Side-chain recognition between a nanobody and a DUF4327 domain-containing protein from Desertifilum

Target sequence: MSQQVIHPMVKLQRQVQSLVDSKAIKPNDSIWKIALLYGDDWPRWKQELLAYEFTMQDPVGDLLAVEAWDDE

Starting nanobody sequence: QVQLQESGGGLVQAGGSLRLSCAASGSTSGIYIMGWYRQAPGKEREFVAGISRDGRTAYADSVKGRFTISRDNAKNTVYLQMNSLKPEDTAVYYCAVYLYRRDPDTGLLVQLDEYWGQGTQVTVSS

Structure prediction before any mutation:
């Protein structure tokens, strides 16, 4: 039996929500702030964001508001 | 608390170059992120480029490969080198700085404040 795997974008949402909760960013900040606050994983997250049509200008809150990810 | 002084805007022919500068003064020890936005007439203000204290950079797709952001931490100054300018780059360019501290218990960055410049006009003629 395979273990349940958390969707990569759900994992990103949790990490970004943690930044909002800690006040490192605000929901109306643009996604580019995540790139400047995180280091090692940003190239991977950028690719995922682009695949789901997010841009560097989009507000962080739009990312957090997605309730289901359709990658099938 | 923080004052921003922008310079380097002006009129330039398409294909030309300009270098913008933004010097921060006042209570500058907490500045972590410095960046540039622009606003063309009738459009929303949009992100252009940003740079962190440790040199991480981010660019809008429309300027990547043509614009380069850099900073001098000792002078609290951020620069935007704009090459291969196009008429669609015409806008008022705003400098922004974001102040942070680290939470001593968690080690996480906490944003304290943000400050904006008054803007400098860049006009690219064809």
């Amino acid at each position: 039996m395979s273990q349940q795997v958390i969707h990569p974008m759900v994992k990103l949402q949790r990490q970004v929500q943690s930044l909002v909760d800690s006040k490192a960013i605000k929901p109306n900040d643009s996604i580019w702030k995540i790139a400047l606050l995180y280091g090692d994983d940003w190239p991977r997250w950028k690719q995922e964001l682009l695949a789901y049509e997010f841009t560097m200008q989009d507000p962080v809150g739009d990312l957090l508001a997605v309730e289901a990810w359709d990658d099938e | 608390q923080v004052q921003l002084q922008e310079s380097g805007g002006g009129l330039v022919q398409a294909g030309g170059s300009l270098r913008l500068s933004c010097a921060a003064s006042g209570s500058t020890s907490g500045i972590y992120i410095m960046g540039w936005y622009r606003q063309a007439p009738g459009k929303e203000r949009e992100f252009v480029a940003g740079i962190s204290r440790d040199g991480r950079t981010a660019y809008a797709d429309s300027v990547k490969g043509r614009f380069t952001i850099s900073r001098d931490n000792a002078k609290n100054t951020v620069y935007l080198q704009m090459n291969s300018l196009k008429p669609e780059d015409t806008a008022v360019y705003y400098c922004a700085v974001y102040l942070y501290r680290r939470d001593p218990d968690t080690g996480l960055l906490v944003q304290l404040d943000e400050y904006w410049g008054q803007g400098t006009q860049v006009t690219v003629s064809s």

The site centred on the target's helical residues Trp32, Lys33, Ala35, Leu36, Leu37 and Tyr38, bordered by loop residues including Lys23, Ala24 and Gly39. Both chains are numbered sequentially, without antibody numbering, and every edited residue belongs to the nanobody. No structure or effect was measured in a laboratory; all came from computer prediction. Each mutant was made from, and compared with, the best design so far, called the working design.

The first mutant carried S52R in CDR2, where the serine had only grazed target Leu36. It was a better predicted binder and became the working design. Arg52 formed a hydrogen bond to the backbone of that leucine, although binder Tyr32 lost its packing on target Leu37. The longer side chain probably helped by reaching a carbonyl oxygen beyond the serine's range.

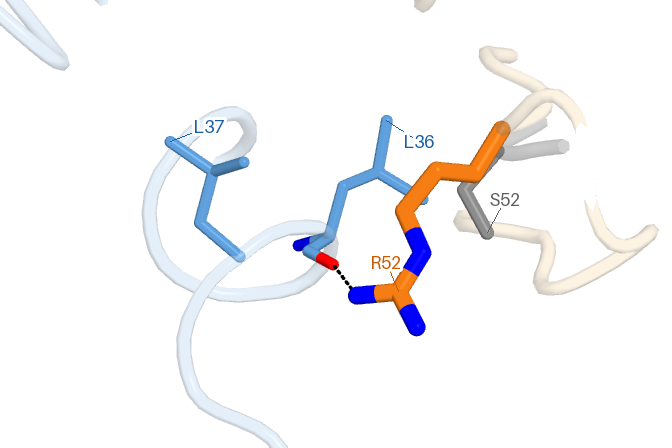
S52R beside target Leu36 and Leu37, with the old side chain gray, the new one orange and the target's residues blue. The close-ups each come from a single predicted structure, whose polar contacts are dashed; some don't hold up in repeat predictions, and the text doesn't count them.

L109I and V110I came together in CDR3. Both original residues brushed target Ser22 and Lys23, and Leu109 also skimmed Ala24 and Leu37. The pair was predicted to weaken binding and was dropped. The isoleucines made the same faint contacts, leaving the decline unexplained.

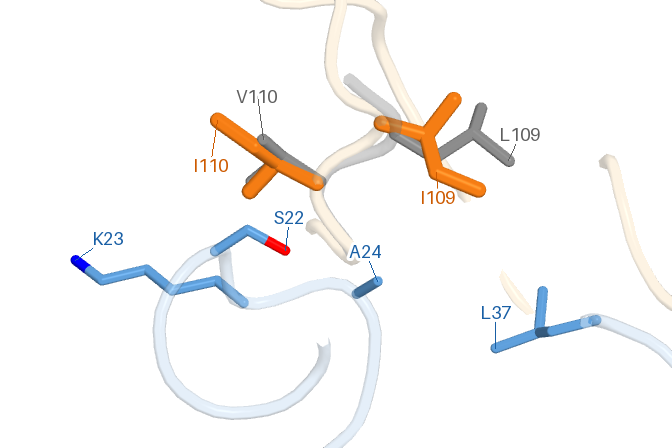
L109I and V110I with target Ser22, Lys23, Ala24 and Leu37.

Y98M replaced a CDR3 tyrosine that lay against target Trp32 and Lys33. Predicted binding was essentially unchanged, and the tyrosine stayed. Met98 only grazed the lysine, while binder Ile33 lost its packing and binder Tyr37 its hydrogen bond with the tryptophan. These contacts apparently contributed little.

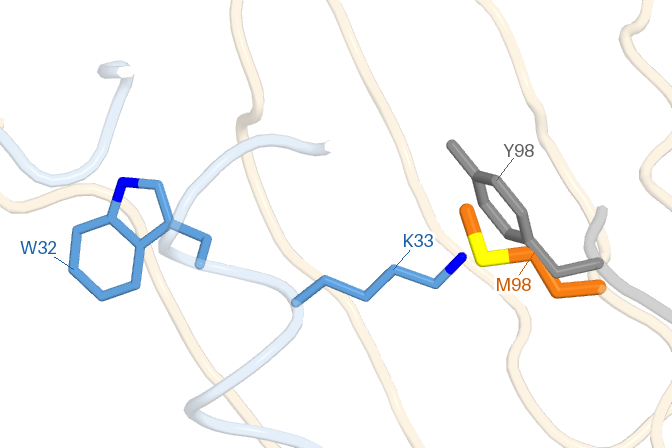
Y98M with target Trp32 and Lys33.

The next mutant combined T57L and A58P in CDR2, where Thr57 had lightly touched target Leu36 and Ala58 had rested on it. This was a better predicted binder, and both edits were kept. Leu57 made no lasting contact, but Pro58 spread across target Trp32, Ala35 and Leu36. Binder Phe47 gained packing on Leu36, and binder Tyr32 and Arg52 engaged target Leu37, the arginine through its backbone. Binder Ile33 and Tyr37 came away from the tryptophan. Proline's rigid, nonpolar ring plausibly suited this hydrophobic patch, though neither edit was tested alone.

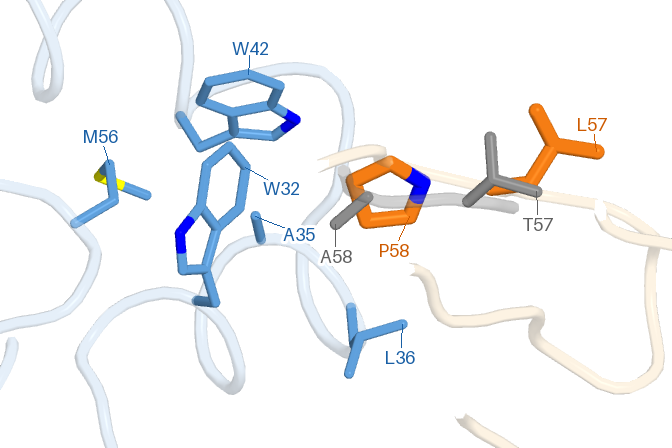
A58P and T57L with target Trp32, Ala35, Leu36, Trp42 and Met56.

R52L exchanged the arginine, now hydrogen-bonded to the backbone of target Leu37, for leucine. The edit was predicted to weaken binding, so Arg52 remained. Leu52 settled against target Ala35, Leu36 and Gly39, but binder Tyr32 lost contact with target Leu37, and Pro58 with Leu36. In this setting, nonpolar bulk seemed a poor substitute for a backbone hydrogen bond.

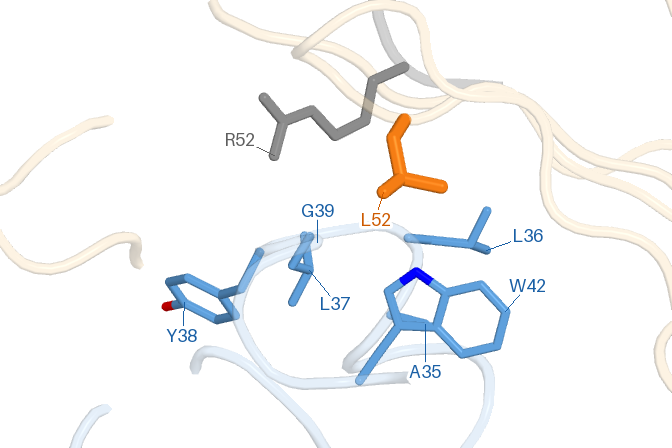
R52L with target Ala35, Leu36, Leu37, Tyr38, Gly39 and Trp42.

Y98E was paired with L109Y. Tyr98 had leaned on target Lys33, while Leu109 skirted target residues 22 to 24, Leu37 and Tyr38. The result was a far poorer predicted binder and was discarded. No reliable complex could be modelled. Glutamate might have been expected to complement the lysine, but any such benefit could not be separated from the effect of enlarging residue 109.

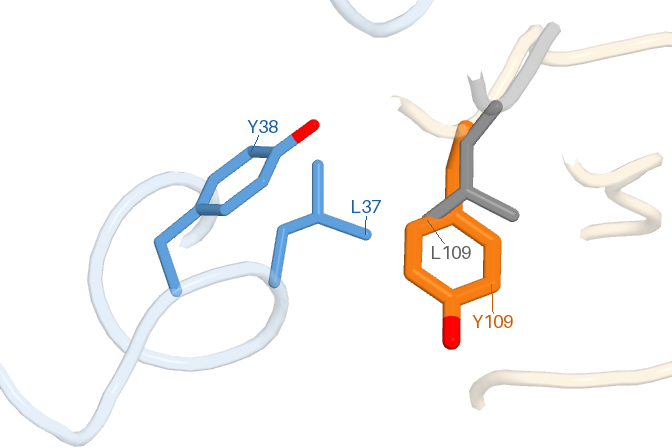
L109Y with target Leu37 and Tyr38.

Y59F removed the hydroxyl from a CDR2 tyrosine at the fringe of target Trp32. It was predicted to weaken binding and was not kept. Phe59 touched the tryptophan just as lightly, yet binder Tyr32 and Ile33 lost their packing on target Leu37, and Phe47 on Leu36. The tyrosine may have helped indirectly, by positioning the binding surface.

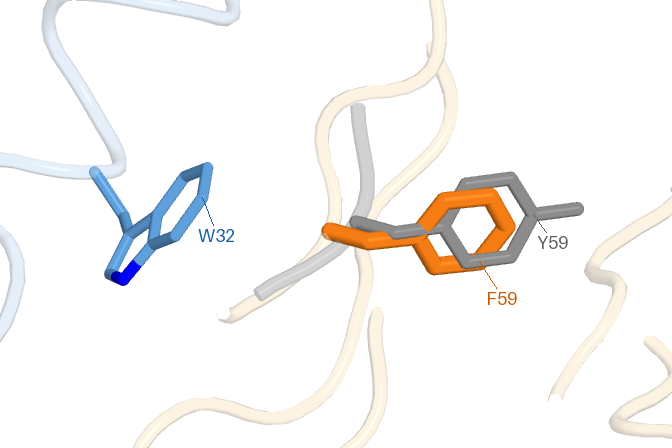
Y59F with target Trp32.

Y100W enlarged a CDR3 tyrosine that sat against target Ala24 and Leu37 and hydrogen-bonded to the alanine's backbone. This edit alone gave a far poorer predicted binder and was rejected. The model found no dependable arrangement of the two proteins. Tryptophan is broader and lacks the hydroxyl, so it probably could not reproduce tyrosine's combination of fit and hydrogen bonding.

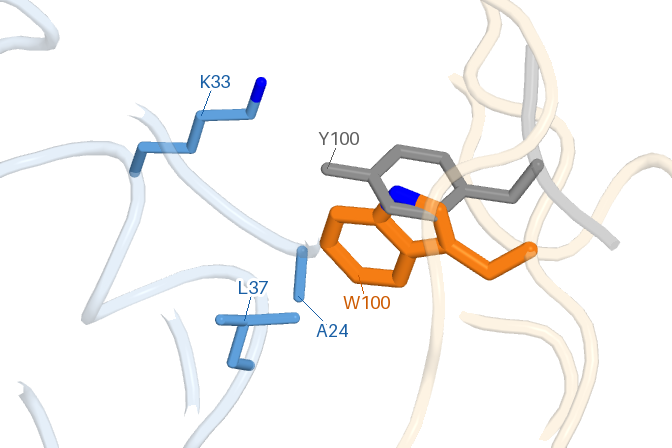
Y100W with target Ala24, Lys33 and Leu37.

I33L in CDR1 was combined with R52S, a return to the starting serine. Ile33 had packed against target Leu36 and Leu37, and Arg52 had bonded to the latter's backbone. Together the edits were predicted to strengthen binding, and both entered the working design. Leu33 kept those contacts and added target Lys33, while Ser52 nestled against Leu36. Binder Arg56 gave up a salt bridge with target Asp40, took over the hydrogen bond to the Leu37 backbone, and lay along Leu37 and Tyr38. Binder Phe47 left Leu36. Arg52 may have become dispensable because another arginine supplied its bond, though the two edits' contributions were not separated.

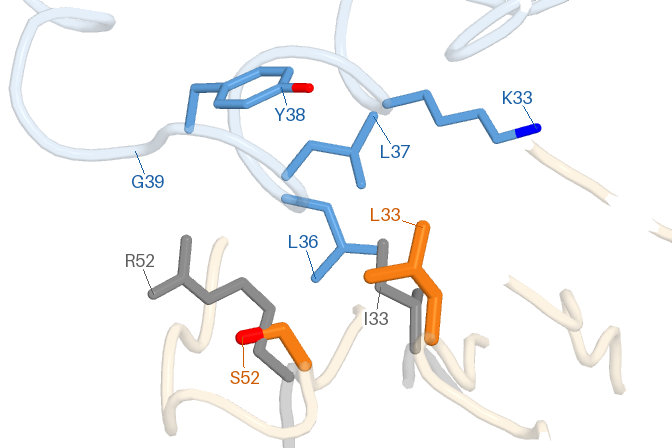
I33L and R52S with target Lys33, Leu36, Leu37, Tyr38 and Gly39.

R56P and Y59N altered that newly placed CDR2 arginine and the tyrosine bordering target Trp32. The mutant was a much poorer predicted binder and was set aside. Neither new residue held a steady contact. Binder Tyr37 regained the target tryptophan, but Pro58 lost it, and binder Tyr32 left target Leu37. Proline cannot donate a hydrogen bond, which offered one explanation, although changing Tyr59 had already been unfavorable by itself.

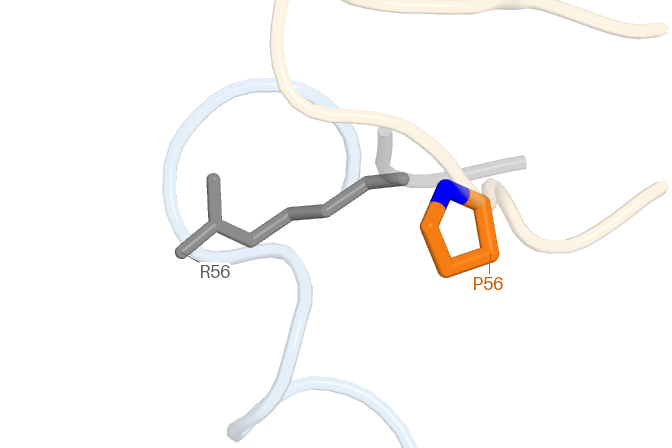
R56P, with the old binder laid onto the new pose and no target residue near enough to be drawn.

Y32F in CDR1 accompanied P58T. The tyrosine had rested on target Leu37, and the proline on Trp32, Ala35 and Leu36. These edits were predicted to weaken binding greatly, and neither was retained. Phe32 preserved its contact, whereas Thr58 held only Leu36. Binder Arg56 shifted onto Leu36, losing its backbone hydrogen bond and its packing on Leu37 and Tyr38. Binder Tyr37 gained a hydrogen bond and packing with target Trp32, evidently without compensating. Loss of the proline seemed the likelier cause, but was not isolated.

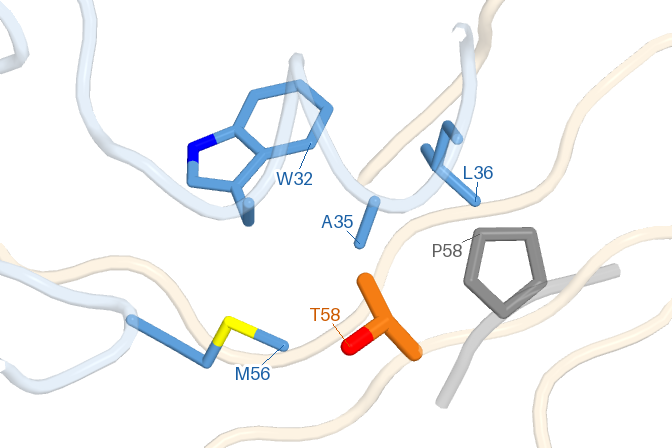
P58T with target Trp32, Ala35, Leu36 and Met56.

R56K and Y100K put lysines in place of residues that hydrogen-bonded to the target backbone, at Leu37 and Ala24 respectively. The combination was a far poorer predicted binder and was abandoned. It yielded no trustworthy complex. Lysine keeps arginine's charge without its flat guanidinium group, and at position 100 it would replace an aromatic ring with a positive charge near target Lys33. Either change could have been responsible.

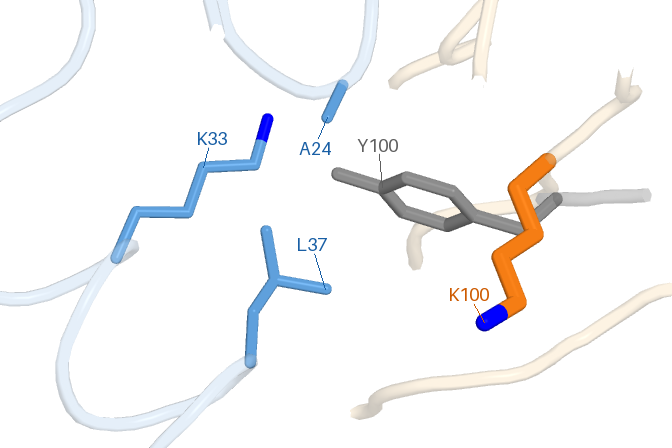
Y100K with target Ala24, Lys33 and Leu37, the mutant laid onto the earlier design's pose.

L33F and R56H introduced rings where leucine had covered target Lys33, Leu36 and Leu37, and arginine had engaged Leu37 and Tyr38. They were predicted to weaken binding, leaving the working design unchanged. Phe33 kept the leucine's partners. His56 bonded to the backbone of target Leu36 and packed on Tyr38 and Gly39, while binder Glu114 gained a salt bridge with target Lys33. Histidine's shorter reach may have mattered, but the contacts did not clearly explain the decline.

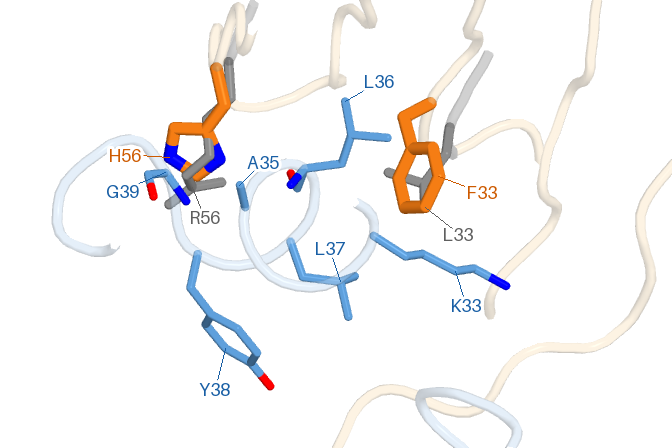
R56H and L33F with target Lys33, Ala35, Leu36, Leu37, Tyr38 and Gly39.

G50L in CDR2 was joined with L109Y. The glycine had just reached target Leu36, and Leu109 lay loosely beside target residues 22 to 24, Leu37 and Tyr38. Predicted binding was much weaker, and the edits were dropped. No convincing complex emerged. Crowding was plausible at either position, and both mutants containing Tyr109 had fared similarly.

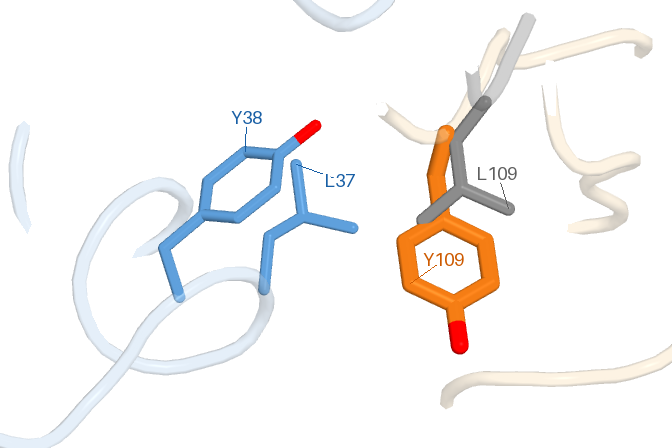
L109Y with target Leu37 and Tyr38, the mutant laid onto the earlier design's pose.

R56Y and L109I changed the arginine bonded to the target Leu37 backbone and the same loosely contacting CDR3 leucine. This was a far poorer predicted binder and was not carried forward. The model could not place it reliably. A rigid tyrosine may have been unable to follow arginine's path to the backbone, although Ile109 had also appeared in an earlier unfavorable pair.

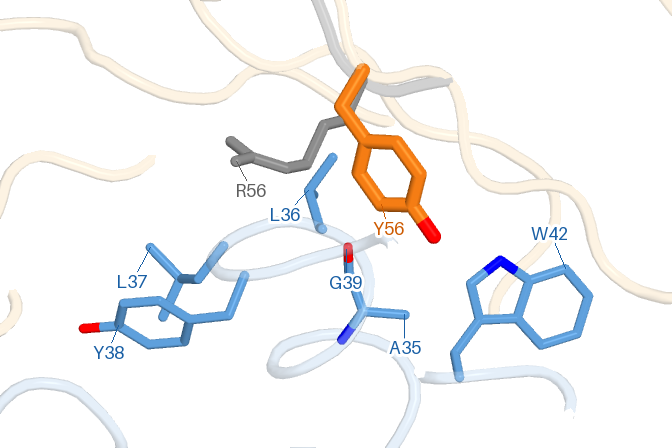
R56Y with target Ala35, Leu36, Leu37, Tyr38, Gly39 and Trp42, the mutant laid onto the earlier design's pose.

M34V in CDR1 was combined with Q111I in CDR3. Met34 had grazed target Leu36, while Gln111 formed a backbone-to-backbone hydrogen bond with target Lys23 and also bonded to Lys33. The pair was predicted to weaken binding severely and was discarded. The bound arrangement was too uncertain to interpret. Isoleucine lacks glutamine's polar amide, and its branching might disturb the backbone pairing, but the valine could also have contributed.

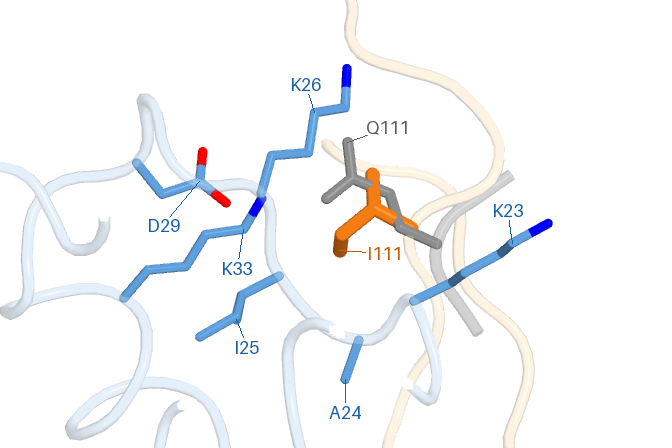
Q111I with target Lys23, Ala24, Ile25, Lys26, Asp29 and Lys33, the mutant laid onto the earlier design's pose.

The best design overall differed from the start by I33L, T57L and A58P, with position 52 back at serine. It was a far better predicted binder than the starting nanobody, and its modelled interface was moderately confident.

Final sequence: QVQLQESGGGLVQAGGSLRLSCAASGSTSGIYLMGWYRQAPGKEREFVAGISRDGRLPYADSVKGRFTISRDNAKNTVYLQMNSLKPEDTAVYYCAVYLYRRDPDTGLLVQLDEYWGQGTQVTVSS

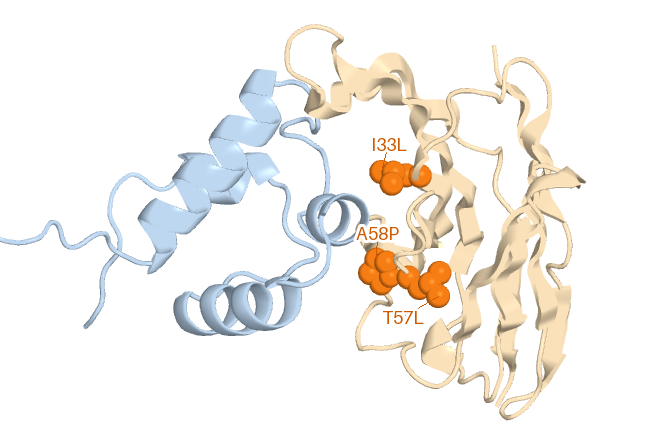
The whole final complex, with the target pale blue, the binder pale orange and side chains that differ from the start as orange spheres.

The predictions favored compact nonpolar coverage of the target's helix. Binder Leu33 and Tyr32 together covered target Lys33, Leu36 and Leu37, while Pro58 covered Trp32, Ala35 and Leu36. In the framework, binder Phe47 packed on target Trp32 and made a backbone hydrogen bond with Gln57, and binder Asp61 formed a salt bridge with target Lys46.

Around this patch, the predictions favored hydrogen bonds to the target's backbone: from a long arginine at binder position 56 to Leu37, from tyrosine at 100 to Ala24, and from the main chain of Gln111 to Lys23. Serine sufficed at 52 alongside Leu33, once Arg56 supplied the bond there. Position 98 tolerated methionine, whereas 59 preferred tyrosine despite its slight contact.

The clearest edits to avoid, each tested alone, were tryptophan at 100, leucine at 52 and phenylalanine at 59. Replacing Arg56, Pro58, Leu109 or Gln111, or adding bulk at 33 or 50, was also disfavored, though only in paired edits.